User: How does a nanobody grip a site where greasy side chains on helices lie beside polar loops? Burying the first sheds water favorably, but any polar group buried along with them needs a new partner. My target is a phage protein.

Target: MSDQKIDYFDGIRDHFSQLDTQIIEVPEWGLVGDKAIYCKPFNMLEKQKIFKGATNTDLIVLIDVIIEKALTKDGDKMFNATHILAFKTKADTNVIADVATKIMGTGNKDIEDNKKN

Starting nanobody: QVQLVESGGGSAQPGGSLRLSCAVSGSTSPPLIMGWFRQAPGKQRELVARIIPKLGYENYADSVKGRFTISRDNGWNTVYLQSNSLKPEDSAVYYCNVLGQQRPGSPLEQYWGQGTQVTVSS

The two are predicted to dock like this:
Amino acid sequence: MSDQKIDYFDGIRDHFSQLDTQIIEVPEWGLVGDKAIYCKPFNMLEKQKIFKGATNTDLIVLIDVIIEKALTKDGDKMFNATHILAFKTKADTNVIADVATKIMGTGNKDIEDNKKN
Amino acid sequence: QVQLVESGGGSAQPGGSLRLSCAVSGSTSPPLIMGWFRQAPGKQRELVARIIPKLGYENYADSVKGRFTISRDNGWNTVYLQSNSLKPEDSAVYYCNVLGQQRPGSPLEQYWGQGTQVTVSS
């Protein structure tokens, strides 16, 4: 029977699905508790979309990270491309930077697994 | 290749000061984001301070606010962490980190140094 083959990709899918979801609260935007930002680790397509064409001077990458990665608790995209102008003109740049850098995972931990130090 | 080399670690008494330096080489332009992280034994790596030079943005962990200052030289080749009023709980390996592009056409990536030990006597 041709359906006896092992699907060697099962382990790859299982490993990725078990990686932690980060939870980021943004009190300045009222995004706390169940309204917090949820994000999963970057996959290769997301990294390519956000970072491959960006340069050391492209501050828009901070907004692109938020739009691409921020999910609701239910897994829906919290923002979309129609929000780019609003982020550029109506949001506090320091809060954008804080949220984007937390999403990029440069050593920060969500509250789900650890107490804050 | 982008390389980060930390220096300036060592031993200090409580209330003392250390100035950490991170030499950034192998990049043709200033990195977008630069920062310092630390990791104590048995703990997870945590942010200490971060700067986005293009924005004039600085961010500090609550545990170091008012005591630590991140800065860079005008040429962006060196990132500093002035660490004042040191406490035993500041003891950790301190790592420099940047998000940057090696050269035009390369993607933005994170780069880490090898770390420098800071030990504050209890």

Advisor: It needs both close packing and well-placed hydrogen bonds. All structures and outcomes here are computed predictions, untested by experiment. Numbering runs sequentially along each chain, not by an antibody scheme. Each step's substitutions are in the binder and are judged against the working design, the best so far.

User: Is the Pro30Ala, Tyr57Ile, Pro107Leu variant predicted to bind more strongly?

Advisor: No, far more weakly. In the starting binder, Pro30's backbone hydrogen-bonds to target Asn56, Tyr57 rests on target Asn94 and Ala97, and Pro107 grazes the target. The variant has no reliable pose, so the cause is unclear.

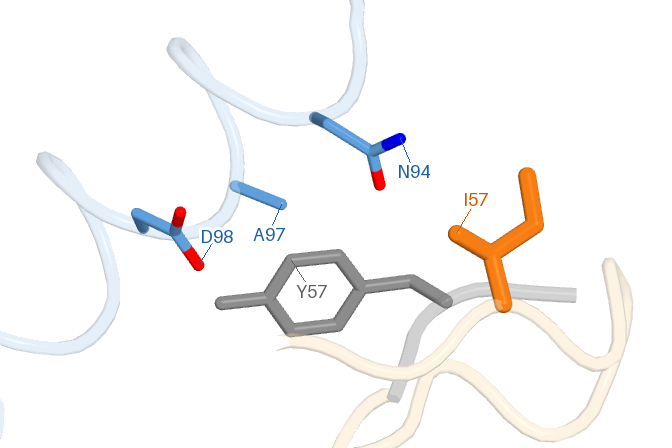
Tyr57Ile near target Asn94, Ala97 and Asp98, with the old side chain gray, the new one orange and target residues blue. Each close-up shows one of several predicted models, with close polar atoms joined by dashes; only those that persist from model to model count as bonds in the text.

User: Does Leu32Phe with Tyr57Thr make the binder stick better?

Advisor: No, predicted binding is much worse. Leu32, in CDR1, originally lies against target Asn56. No dependable pose emerges, and although CDR2 again loses the Tyr57 ring, either substitution could be responsible.

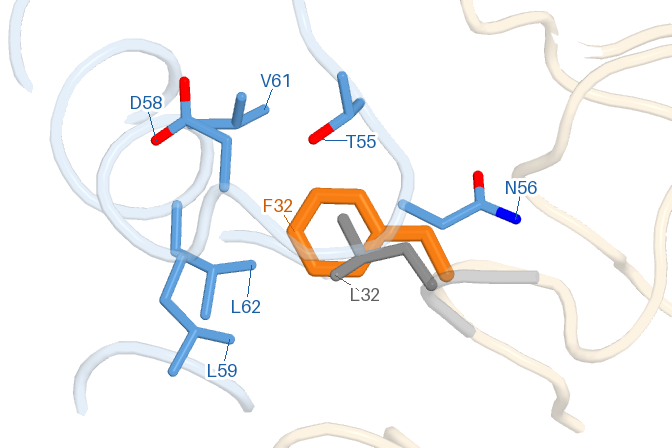
Leu32Phe beside target Asn56, Leu59, Val61 and Leu62.

User: Would Leu32Val alone bind any differently?

Advisor: Yes, more weakly in the prediction. Valine only brushes target Leu59, the pose shifts, and binder Ser29 loses its hydrogen bonds to target Asn56. The shorter side chain probably supports CDR1 less well.

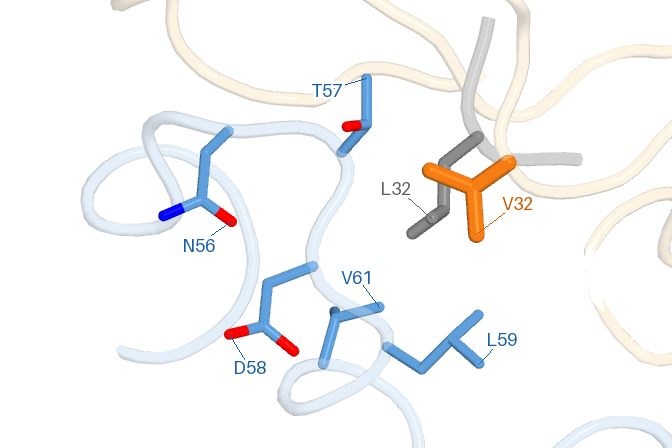
Leu32Val beside target Asn56 and Leu59.

User: Is Leu55Tyr worth synthesizing for tighter binding?

Advisor: No, it is expected to bind far worse. Leu55 in CDR2 sits against target Leu59 and Thr93. With tyrosine the binder cannot be placed reliably, perhaps because this spot suits a compact, nonpolar side chain.

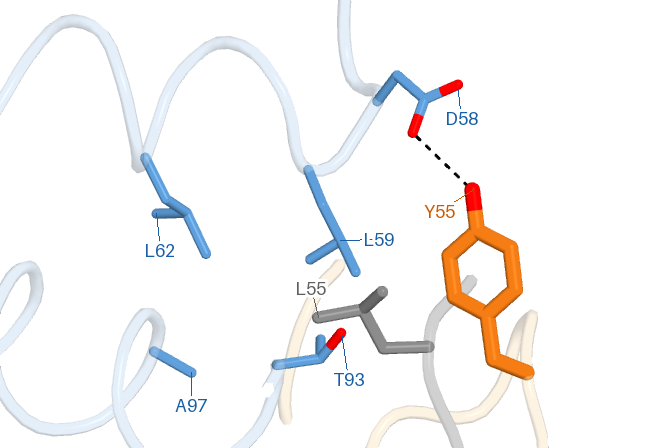
Leu55Tyr near target Leu59 and Thr93.

User: Is Ser29Arg with Gln110Asp predicted to bind more strongly?

Advisor: No, more weakly. Arginine merely skims target Asn56 and Thr57, giving up serine's hydrogen bonds. In CDR3, aspartate loses Gln110's hold on target Met104 and Thr106. New contacts elsewhere apparently fail to compensate.

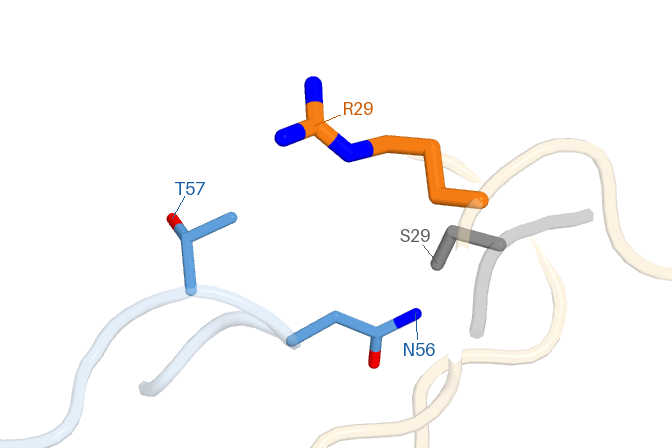
Ser29Arg beside target Asn56 and Thr57.

User: Do Tyr57Phe and Gln101Asp improve binding?

Advisor: No, modelled binding worsens. Phenylalanine keeps target Asn94 but loses Ala97. Binder Gln101 packs on target Thr55 and Asn56 and hydrogen-bonds to the latter, whereas the shorter, charged aspartate makes no lasting contact. The pose also shifts.

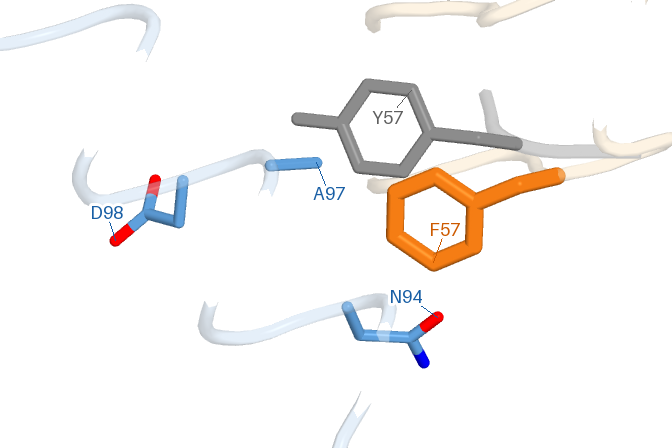
Tyr57Phe near target Asn94, Ala97 and Asp98.

User: Would Ser29Arg, Leu32Phe and Gly100Ala together change binding?

Advisor: Yes, predicted binding is weaker. The binder docks differently: Arg29 and Phe32 leave target Asn56 for Asp98 and Ala97 respectively, and Ala100 loses glycine's faint contact. Arg29 forms a salt bridge, but that does not guarantee a better interface.

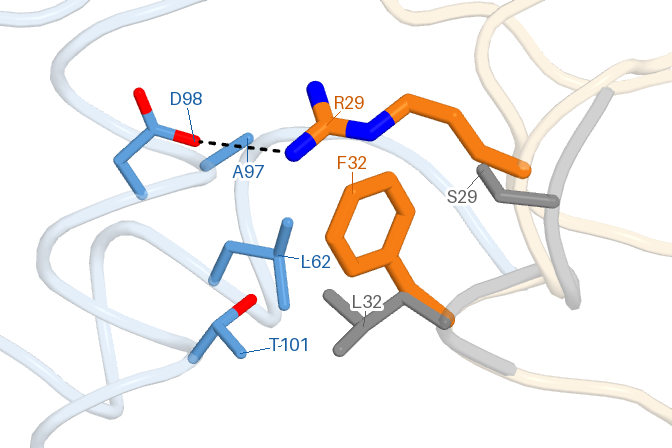
Leu32Phe and Ser29Arg near target Ala97 and Asp98, with the old binder laid onto the new pose.

User: Is Pro31Asn with Gln101Ser worth making?

Advisor: No, it is predicted to bind more weakly. Pro31 only grazes target Asn56, while Gln101 grips it, and neither replacement holds any contact. The pose shifts, pulling binder Ile52 off target Leu62. Serine may be too short to replace glutamine.

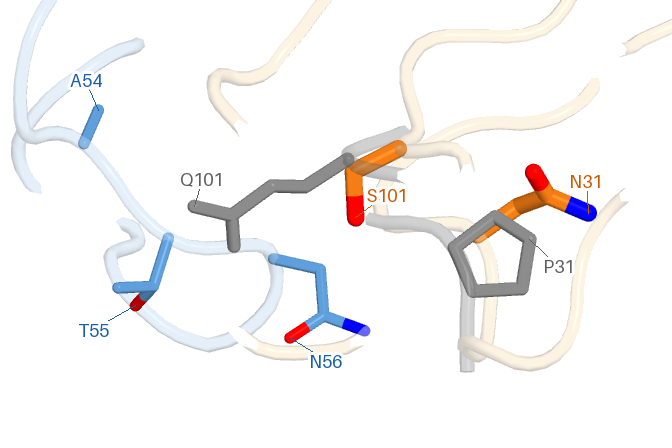
Gln101Ser and Pro31Asn near target Ala54, Thr55 and Asn56.

User: Is the Leu32Gln, Leu55Ser, Tyr57Trp variant predicted to bind more strongly?

Advisor: No, far more weakly, with no trustworthy pose. Two leucines that pack against the target become polar, and the ring facing target Asn94 and Ala97 grows. Their effects cannot be separated.

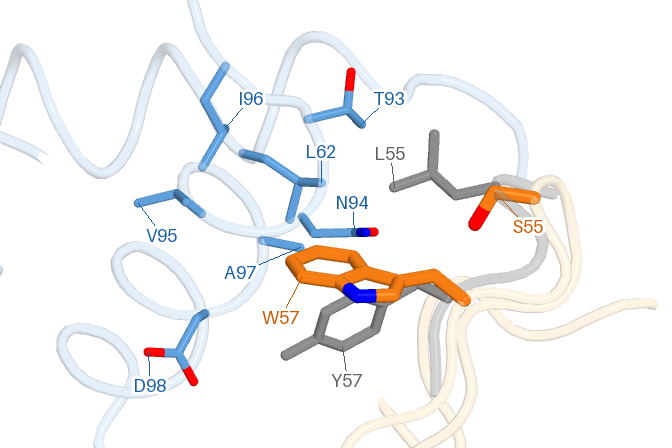
Tyr57Trp and Leu55Ser near target Thr93, Asn94 and Ala97, with the variant laid onto the earlier pose.

User: Does Ile52Gly make it stick better?

Advisor: No, computed binding is much worse. Ile52 in CDR2 meets target Leu62, and without it no convincing pose appears. Glycine probably leaves a hydrophobic gap and may loosen the loop.

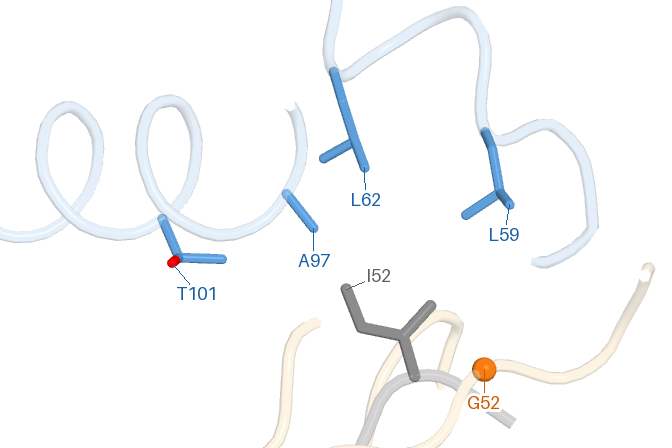
Ile52Gly near target Leu59, Leu62 and Thr101.

User: Would Leu99Ile, Gln101His and Leu108Met, all in CDR3, make a difference?

Advisor: Yes, binding is predicted to weaken. Ile99 loses target Met104, and His101 lacks glutamine's hydrogen bonds. Met108 keeps target Phe51 and Val61 but drops Ala54 and Thr55. The pose shifts, and CDR1 loses contacts with target Asn56.

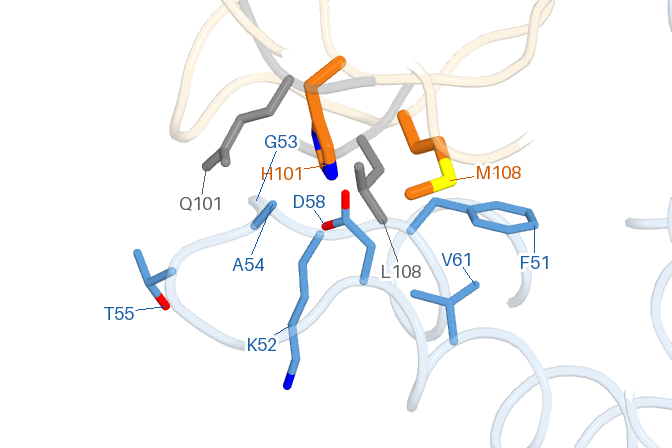
Leu108Met and Gln101His near target Phe51, Ala54, Thr55 and Val61.

User: Is Arg50Pro worth synthesizing?

Advisor: Yes, it is predicted to bind more tightly and becomes the working design. Arg50 in CDR2 hydrogen-bonds to target Thr101 and Thr106, while proline simply packs on Thr101. The pose shifts, costing some hydrogen bonds to target Asn56, but binder Ile33, Phe37 and Leu47 gain packing on target Met104, Gly105 and Thr101 respectively. Removing a long, charged side chain plausibly lets these surfaces close up.

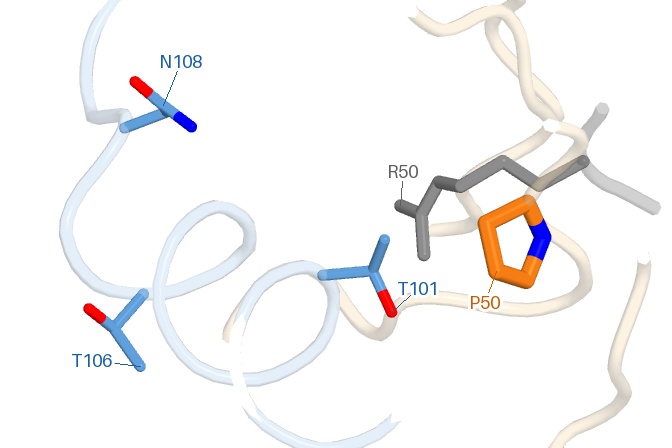
Arg50Pro near target Thr101, Thr106 and Asn108.

User: Is adding Lys54Glu and Gln110Glu predicted to strengthen binding?

Advisor: Yes, and both carry forward. Glu54 in CDR2 settles against target Thr57 and Leu59, which lysine only brushes, and binder Gln101 regains a backbone hydrogen bond to target Asn56. Glu110 gives up a hydrogen bond to target Asn108. Neither glutamate forms a salt bridge, and neither can be credited alone.

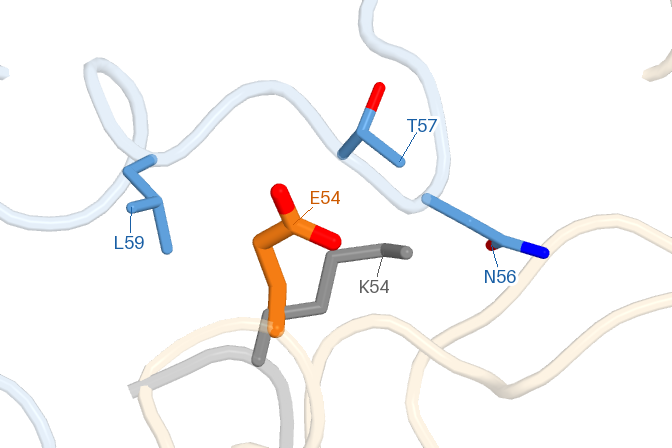
Lys54Glu near target Asn56, Thr57 and Leu59.

User: Do Leu32Phe, Asn59His and Leu108Phe improve the grip?

Advisor: No, predicted binding stays about level, so the working design stands. Phe32 adds target Leu62 to leucine's Asn56 and Val61, Phe108 adds Thr55 to Phe51 and Ala54, and His59 keeps the hydrogen bond to target Asp98. Binder Gln101 loses some hold on target Asn56, perhaps offsetting these gains.

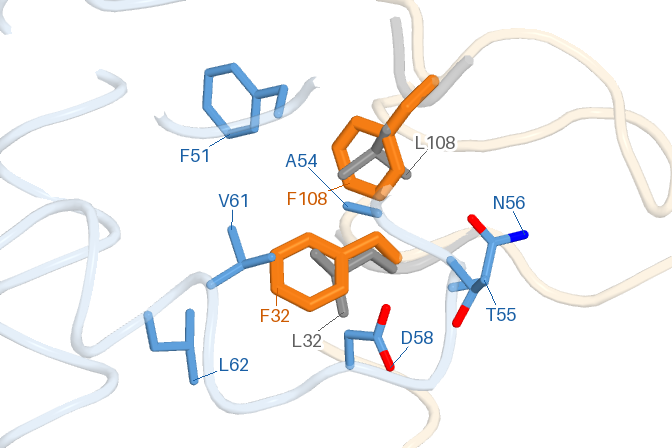
Leu32Phe and Leu108Phe near target Phe51, Thr55, Asn56 and Leu62.

User: Would Leu108Phe alone bind any differently?

Advisor: Yes, far more weakly in the model. Phe108 keeps target Phe51 but trades Ala54 for Asp58. The pose shifts, and binder Ser29, Pro30 and Leu32 lose contacts with target Asn56. The ring's fit seems to depend on the other substitutions present.

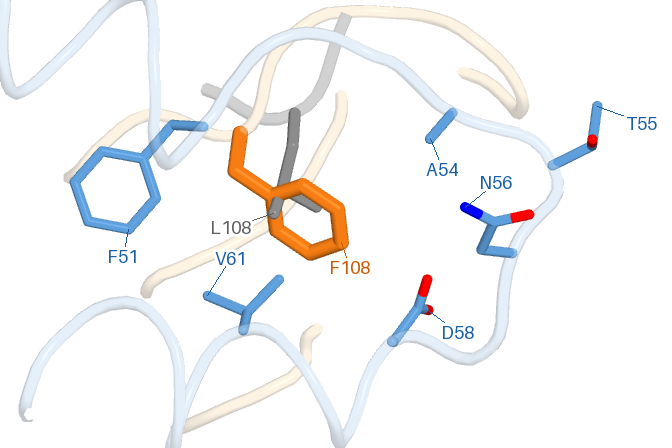
Leu108Phe near target Phe51, Ala54 and Asp58.

User: Is Leu32Phe, Gln102Ile and Leu108Phe worth making?

Advisor: Yes, tighter binding is expected, and this becomes the working design. Phe32 extends leucine's packing to target Leu59 and Leu62 and adds a backbone hydrogen bond to Asn56, though binder Ser29 and Gln101 lose bonds there. Phe108 covers target Phe51, Ala54 and Thr55. Position 102 in CDR3 makes no steady contact before or after, so contacts leave its role unexplained. Compared with the earlier two-phenylalanine variant, keeping binder Asn59 could also matter.

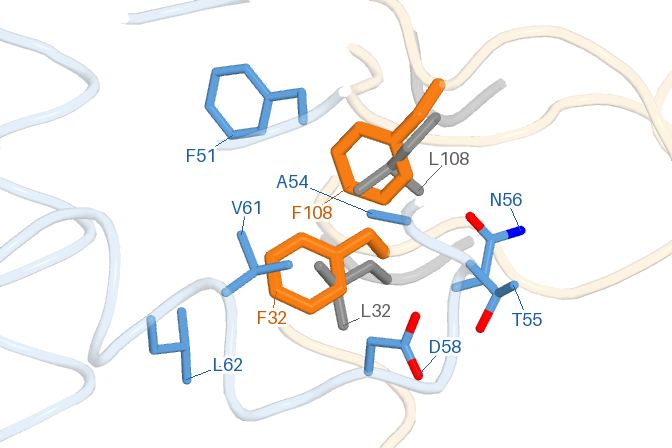
Leu32Phe and Leu108Phe near target Phe51, Ala54, Asn56, Leu59 and Leu62.

User: Is Phe32Tyr with Tyr57Arg predicted to bind more strongly?

Advisor: No, more weakly. Tyr32 hydrogen-bonds to the backbone of target Asp58 but loses Leu59 and the backbone bond to Asn56. Arg57 swaps tyrosine's packing on target Ala97 and Asp98 for Asn94, and forms a salt bridge with Asp98, which loses its bond to binder Asn59. The new polar links may not repay those losses.

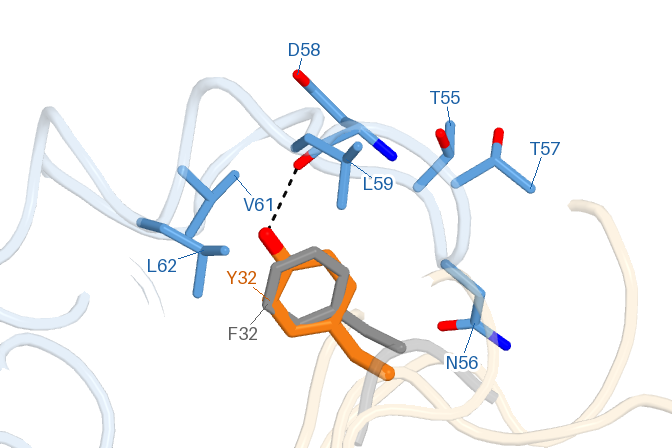
Phe32Tyr near target Asn56, Asp58, Leu59 and Leu62.

User: Which design is best overall, and what does this target want?

Advisor: The best carries Leu32Phe, Arg50Pro, Lys54Glu, Gln102Ile, Leu108Phe and Gln110Glu. It is predicted to bind far better than the start, with a confidently modelled interface.

Final nanobody: QVQLVESGGGSAQPGGSLRLSCAVSGSTSPPFIMGWFRQAPGKQRELVAPIIPELGYENYADSVKGRFTISRDNGWNTVYLQSNSLKPEDSAVYYCNVLGQIRPGSPFEEYWGQGTQVTVSS

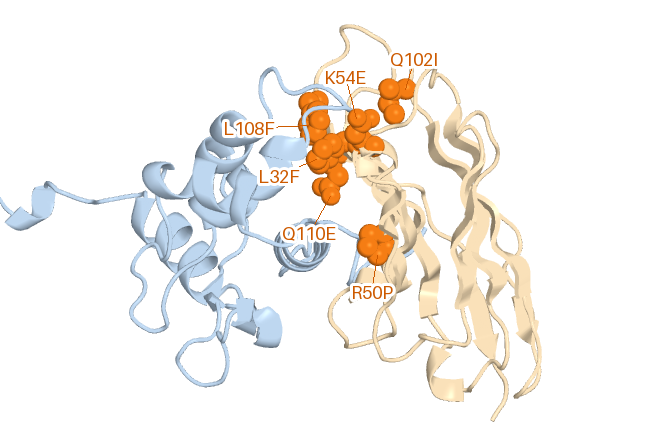
The final complex, with the target pale blue, the binder pale orange and side chains that differ from the start as orange spheres.

The predictions favor nonpolar cover for the target's helices: binder Phe32, Ile52 and Leu55 over the patch containing target Leu59, Val61 and Leu62, and compact Pro50, flanked by Ile33 and Leu47, against target Thr101 and Met104. Binder Phe108 suits target Phe51 only in combinations that include Phe32.

Around that packing, they favor backbone hydrogen bonds from binder Pro30, Phe32 and Gln101 to target Asn56, Glu54 against target Thr57 and Leu59, and neutral partners, Tyr57 and Asn59, for target Asp98.

They disfavor shrinking binder positions 32 or 52, tyrosine at 55, and Phe108 by itself. Every variant replacing Tyr57 or Gln101 also fares worse, though always alongside other substitutions. Avoid giving up close packing merely to gain a salt bridge.